Tuning an antibody against an Aureitalea marina RNA-binding protein

The target is an RNA-binding protein from Aureitalea marina, possibly a single domain of it: MAKRKRSEQSMGDALNEILGKGPLSRGLDKVRVAEAWNAVMGPAIEKYTDRIYLENQTLYVSLSSSVLREELSYGREKIVRLLNEQLEKELVKELVLR

The starting antibody Fv, numbered sequentially along each chain, is: VH: EVQLVQSGAELKKPGESLKISCKASGYNFIVYWTVWVRQMPGEGLEWMGSIYPLDSDTRYSLSFEGRVTFSVDKSTTTAYLQWSSLKVSDSAIYYCARQDSLLYALIRLDPWGQGTLVTVSS VL: DIVMTQSPSSLSASVGDRVTITCRASQSVGKYLNWYQQKPGKAPKVLIYAASRLQSGIPSRFSGSGSGSHFTLTISSLQPEDFATYYCQEVNWNLRFTFGQGTKVEIK

This is the structural model for those sequences.
């Protein structure tokens, strides 16, 4: 549905800039990314997720099952897209599964 | 090709046990949930429960808990649905299906097995 | 468990008609709602997932919309092969599923 999207994006961009600066923003992004991972992946994957770590737009996820890690590796790009959709901004550029 | 092939039709009497099978091929059976669905004659679809082959995590619908048992054989990539004592009211078509995605946001049931008709009559 | 209620339970329509089927959840399911088509003697197949995403291989005349507790499946121009029973299905966090009771679409 097309509406006044440009003006809404411009206001949203300004708010994100105000909220997105400094160490508190980086800490909030780490929490939000972990929550997004669980929301996108669900409880089956959550129970196998040991660590989640975001650095320089690369999300590192340690999984306790090598079989599951291998299967998820075929869908890295789709996972990144869904994570950023959940986050409503481009926080993740790359996914590394360990 | 990704497919689920179920065992053939069964004609049983009340009180008998039954184990029906769902053979998976074309995908990594170990890391995808297998789902069981009942459809009574002329009626809708009912989720019975699901099993995760990797760790045998099993989720039963309240209506079926205690009435059926799910199991898997990882070496033959086969899921099983079992009754210890059938009732006439168990007469139905039973489907297995794969939970298609590891991603909760994209979960749907695809593919489905062809169904196993179970008829329980005196 | 969440109760899923479909409307109508059945309908008659002609080829070319626009058909709308609704699904109500007893509590919010977000966007985690799927639509399936089942023809007599066949297993169901998925049409729509995540409320509005079209499954690969499904014609674009099928569309889904809604979020929360109220969802619709629309067939923009009914074709002869679309006479079937349609089910909505929710997925909750505990990976439990609930189907609606079904909507039978018959030829007029």

All structures and binding outcomes here come from computation, not experiment.

Trial 1. Heavy-chain Y32, in CDR-H1, packs against target E71 and hydrogen-bonds to it. What is the predicted verdict on Y32->R: tighter, looser or the same binding?

Result: About the same. Arginine forms a salt bridge with E71, which may just make up for the lost ring packing. The starting design remains the incumbent, the best so far.

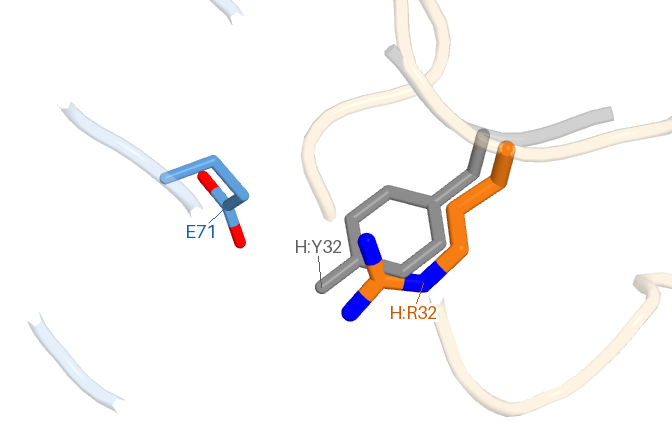
Heavy-chain Y32->R beside target E71, with the old side chain gray, the new one orange and target residues blue. The close-ups each come from a single predicted structure, whose polar contacts are dashed; some don't hold up in repeat predictions, and the text doesn't count them.

Trial 2. Heavy-chain L54, in CDR-H2, rests against Y48 on a target helix. After L54->A, is the antibody expected to bind more or less avidly?

Result: Far less avidly, it seems, and the change is dropped. No reliable bound structure emerges. Alanine is probably too short to cover the tyrosine ring.

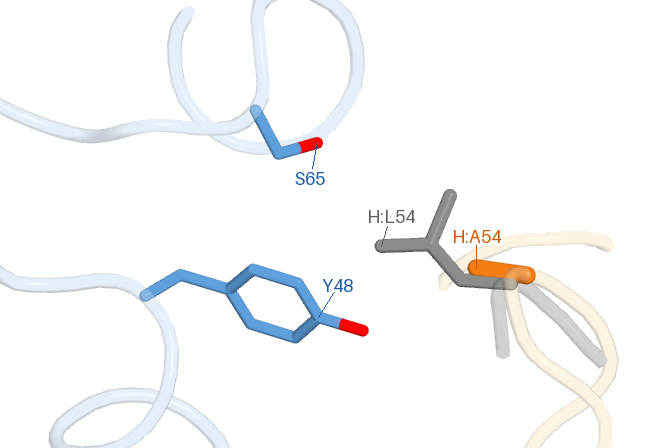
Heavy-chain L54->A with target Y48 and S65.

Trial 3. Heavy-chain N28 grazes target V67 and E71, L54 meets Y48, and L102, in CDR-H3, lies against L68, E71 and L72. Does a modelled variant with N28->D, L54->P and L102->R hold on more tightly?

Result: Seemingly not; its grip loosens greatly, and the incumbent stays. Its placement on the target is uncertain. Proline could distort CDR-H2, and arginine could sit poorly among leucines, but no single change can be blamed.

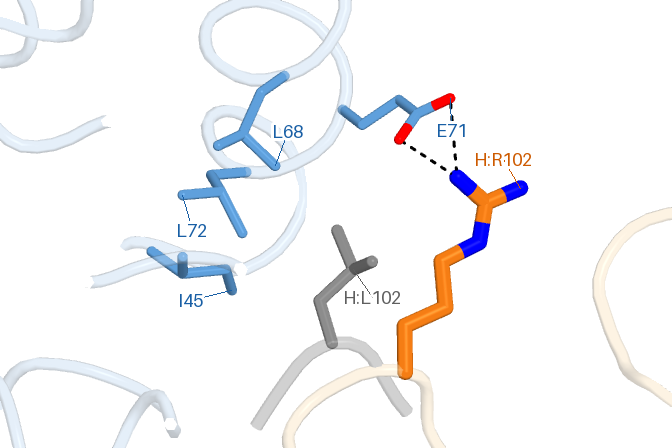
Heavy-chain L102->R with target I45, L68, E71 and L72.

Trial 4. Heavy-chain W33, in CDR-H1, presses on target A44. Does W33->F give better predicted affinity than the incumbent has?

Result: Yes, better affinity, and this variant becomes the incumbent. Phenylalanine only brushes A44, so added contact does not explain the gain. Perhaps the smaller ring fits more easily.

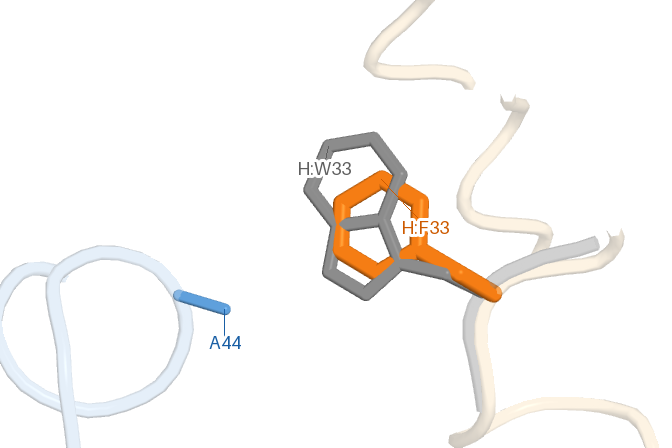
Heavy-chain W33->F with target A44.

Trial 5. Heavy-chain L54 offers target Y48 a nonpolar surface. Hypothetically, would L54->R make binding worse or better?

Result: Much worse, by prediction, so leucine stays. Arginine hydrogen-bonds to target S65 but gives up the packing on Y48. Heavy-chain Y32 also loses its hold on target E71, which bonds to heavy-chain N28 instead. The new polar contacts appear to be poor substitutes.

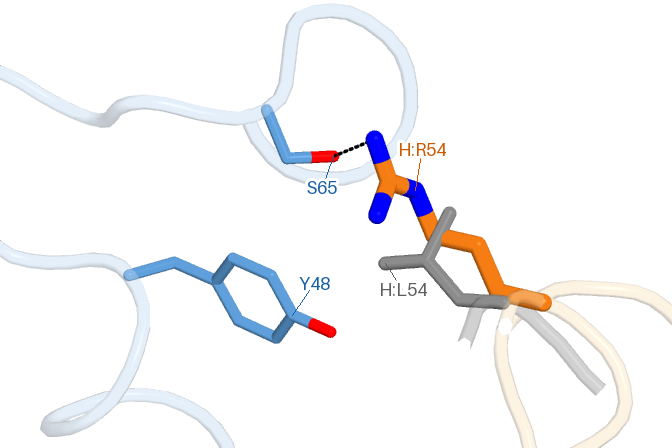
Heavy-chain L54->R with target Y48 and S65.

Trial 6. Heavy-chain Y52, in CDR-H2, lightly touches target Y48 and L68. What happens to computed binding with Y52->D?

Result: It probably deteriorates sharply, and the change is discarded. Aspartate gains a salt bridge with target K47, while heavy-chain L106 slips off target K78. The ring may have filled space or supported its loop in a way a small charged group cannot.

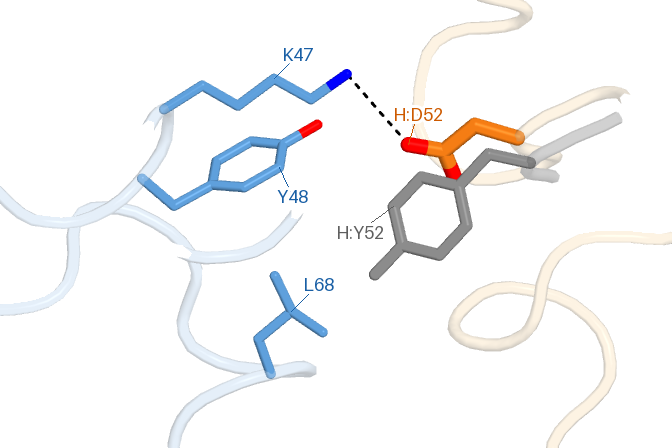
Heavy-chain Y52->D with target K47, Y48 and L68.

Trial 7. Heavy-chain Y32 holds target E71, heavy-chain L102 meets L68, E71 and L72, and light-chain Y32 skims A39. Is binding predicted to be tighter, looser or the same with heavy-chain Y32->K and L102->N plus light-chain Y32->E?

Result: Much looser, and none is kept. Lysine pairs with E71, asparagine lies against target I45 and L72, and glutamate finds no stable partner. Polar asparagine on a greasy patch is a plausible cost, though the three effects cannot be separated.

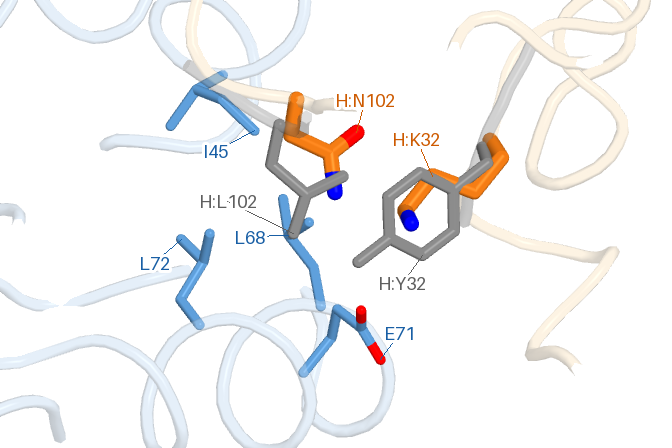
Heavy-chain L102->N and Y32->K with target I45, L68, E71 and L72.

Trial 8. Light-chain W93, in CDR-L3, spreads over target N38, A39, G42 and P43, where a helix ends and another begins. After W93->L, does the modelled antibody bind more or less avidly?

Result: Apparently neither; binding looks unchanged, and the incumbent stands. Leucine merely grazes P43, and a few CDR-H3 contacts shift. Tryptophan's broad coverage seems to contribute less than its size suggests.

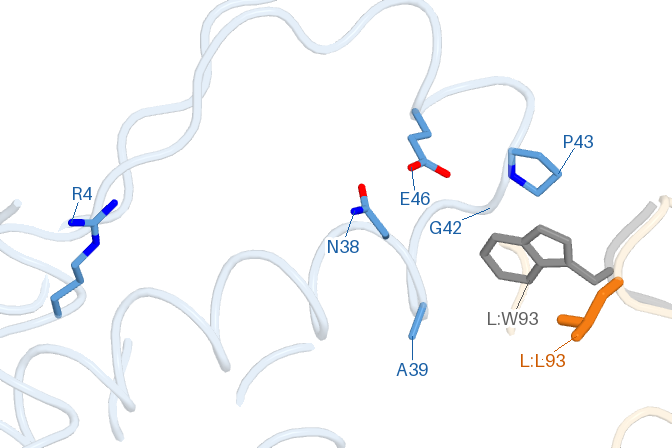
Light-chain W93->L with target R4, N38, A39, G42, P43 and E46.

Trial 9. Heavy-chain Y52 sits just within reach of target Y48 and L68. Is the Y52->F variant expected to hold on more tightly?

Result: Seemingly not; its grip stays similar, so tyrosine is retained. Phenylalanine still brushes Y48, and heavy-chain L102 picks up target I45. Taken with the aspartate variant, this suggests that the ring matters and the hydroxyl is dispensable.

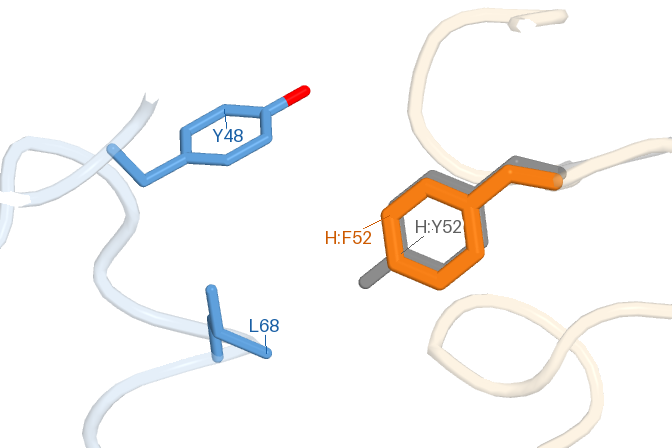
Heavy-chain Y52->F with target Y48 and L68.

Trial 10. Heavy-chain N28 skims target V67 and E71, heavy-chain L103 nestles against M41, K78 and I79, and light-chain S28 has no lasting contact. Do heavy-chain N28->H and L103->R with light-chain S28->A give better predicted affinity than the incumbent has?

Result: No, far poorer affinity, and all are dropped. The complex cannot be modelled with confidence. Arginine is a suspect, bringing positive charge into a largely nonpolar site beside K78, but it is not tested alone.

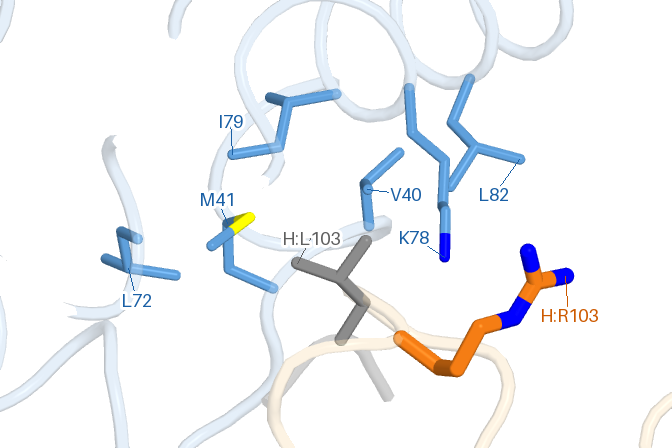
Heavy-chain L103->R, laid onto the earlier design's pose, with target V40, M41, L72, K78, I79 and L82.

Trial 11. Heavy-chain N28 lightly meets target V67 and E71, F33 brushes A44, and L54 covers Y48. Would N28->Y, F33->M and L54->V together make modelled binding worse or better?

Result: Far worse, leaving the incumbent in place. Tyrosine settles against V67, but methionine keeps no regular contact and valine scarcely reaches Y48. That thinner packing fits the other losses at position 54, although either companion change could contribute.

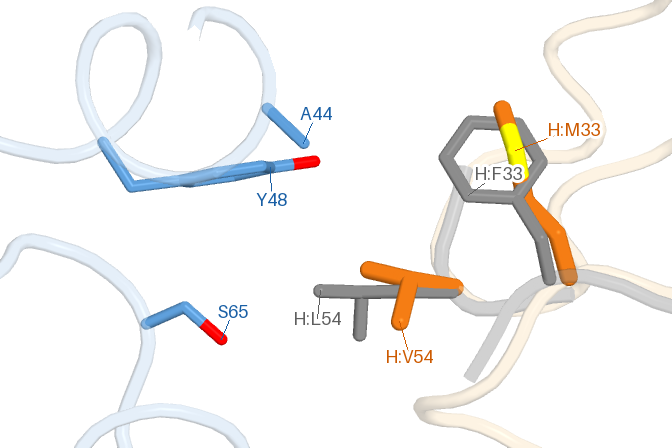
Heavy-chain L54->V and F33->M with target A44, Y48 and S65.

Trial 12. Heavy-chain Y32 engages target E71 with both ring and hydroxyl. What happens to predicted binding with Y32->T?

Result: It probably deteriorates badly, and the change is rejected. Threonine loses touch with the target, and heavy-chain Y104 loses a backbone hydrogen bond to target M41. A new bond from heavy-chain N28 to E71 does not compensate. Since arginine is tolerated, position 32 seems to need the length to reach E71.

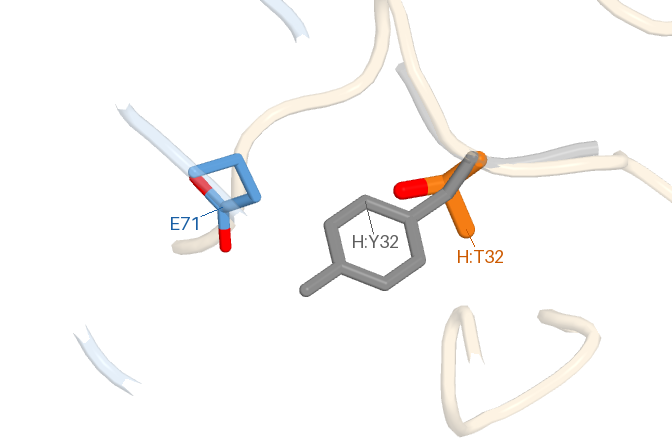
Heavy-chain Y32->T with target E71.

Trial 13. Light-chain W93 lies across target N38, A39, G42 and P43. What is the computed verdict on W93->Y: tighter, looser or the same?

Result: Tighter, making this the new incumbent. Tyrosine keeps the packing on G42 and P43 and adds hydrogen bonds to target E46 and the backbone of N38. Neither tryptophan nor leucine makes those bonds, so they likely explain the gain.

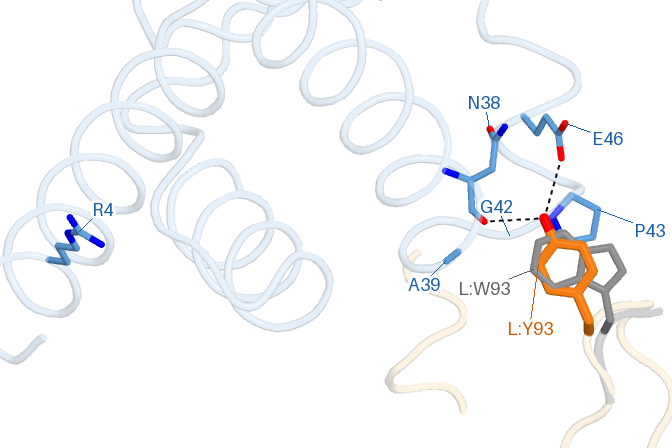
Light-chain W93->Y with target R4, N38, A39, G42, P43 and E46.

Trial 14. Heavy-chain L103 tucks against target M41, K78 and I79. After L103->I, is binding predicted to be more or less avid?

Result: Apparently neither, and leucine stays. Isoleucine contacts target V40, M41, I79 and L82, suggesting that this hydrophobic site accepts either shape.

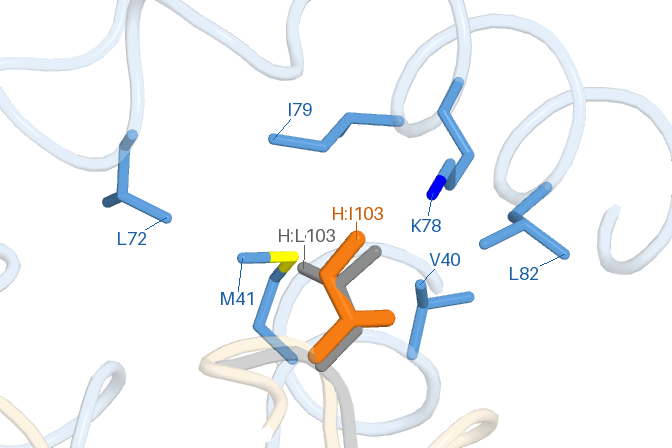
Heavy-chain L103->I with target V40, M41, L72, K78, I79 and L82.

Trial 15. Light-chain Y32, in CDR-L1, and N92 and N94, in CDR-L3, make no consistent contact with the target. Does a modelled variant with Y32->H, N92->D and N94->D hold on more tightly?

Result: Seemingly yes, and all three are kept. The contacts do not explain it: none of the new residues steadily touches the target, and heavy-chain D57 and L102 lose contact with target K47 and L68, respectively. Longer-range attraction to the target's basic residues is possible, but no single change can be credited.

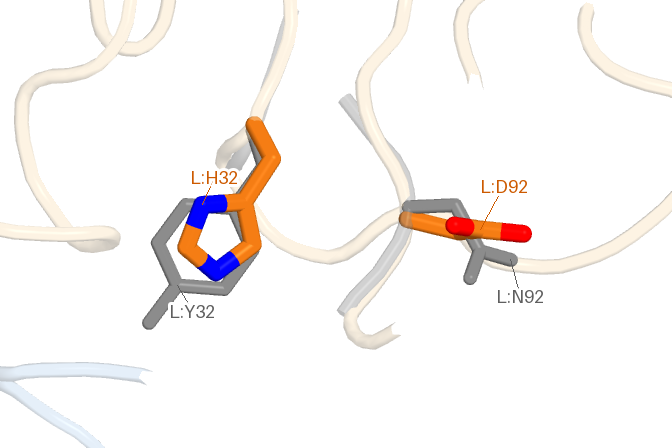
Light-chain Y32->H and N92->D, with no target residue near enough to draw.

This last incumbent is the best design overall. It carries heavy-chain W33->F and light-chain Y32->H, N92->D, W93->Y and N94->D, and is predicted to bind far better than the start, with a confidently modelled interface.

Its sequence is: VH: EVQLVQSGAELKKPGESLKISCKASGYNFIVYFTVWVRQMPGEGLEWMGSIYPLDSDTRYSLSFEGRVTFSVDKSTTTAYLQWSSLKVSDSAIYYCARQDSLLYALIRLDPWGQGTLVTVSS VL: DIVMTQSPSSLSASVGDRVTITCRASQSVGKHLNWYQQKPGKAPKVLIYAASRLQSGIPSRFSGSGSGSHFTLTISSLQPEDFATYYCQEVDYDLRFTFGQGTKVEIK

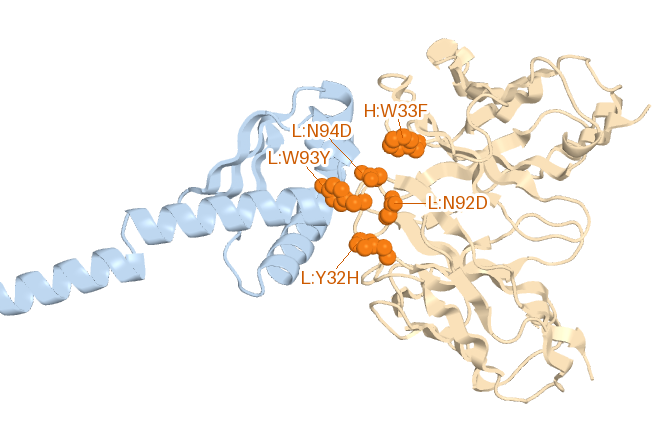
The final complex, with the target pale blue, the antibody pale orange and side chains that differ from the start as orange spheres.

What does this target want? The predictions favor a hydrophobic CDR-H3, with heavy-chain L102 against target E71 and L72, leucine or isoleucine at 103 against M41 and I79, and L106 on L82. The backbone of heavy-chain Y104 and A105 hydrogen-bonds to that of target V40, with Y104 also reaching M41.

Around this core, they favor heavy-chain L54 on target Y48, with heavy-chain D55 bonding to K47 and Y48. The heavy chain also does best with an aromatic ring at 52, phenylalanine at 33, and tyrosine or arginine at 32 to reach target E71. In the light chain, they favor tyrosine at 93 to pack and hydrogen-bond between target N38 and E46, along with H32, D92 and D94 as a group.

They argue against shrinking heavy-chain Y32 or L54, and against trading heavy-chain Y52 or L54 for a charged residue, even when that adds a polar bond. Polar replacements at heavy-chain 102 and 103 also look risky, though they appear only alongside other changes.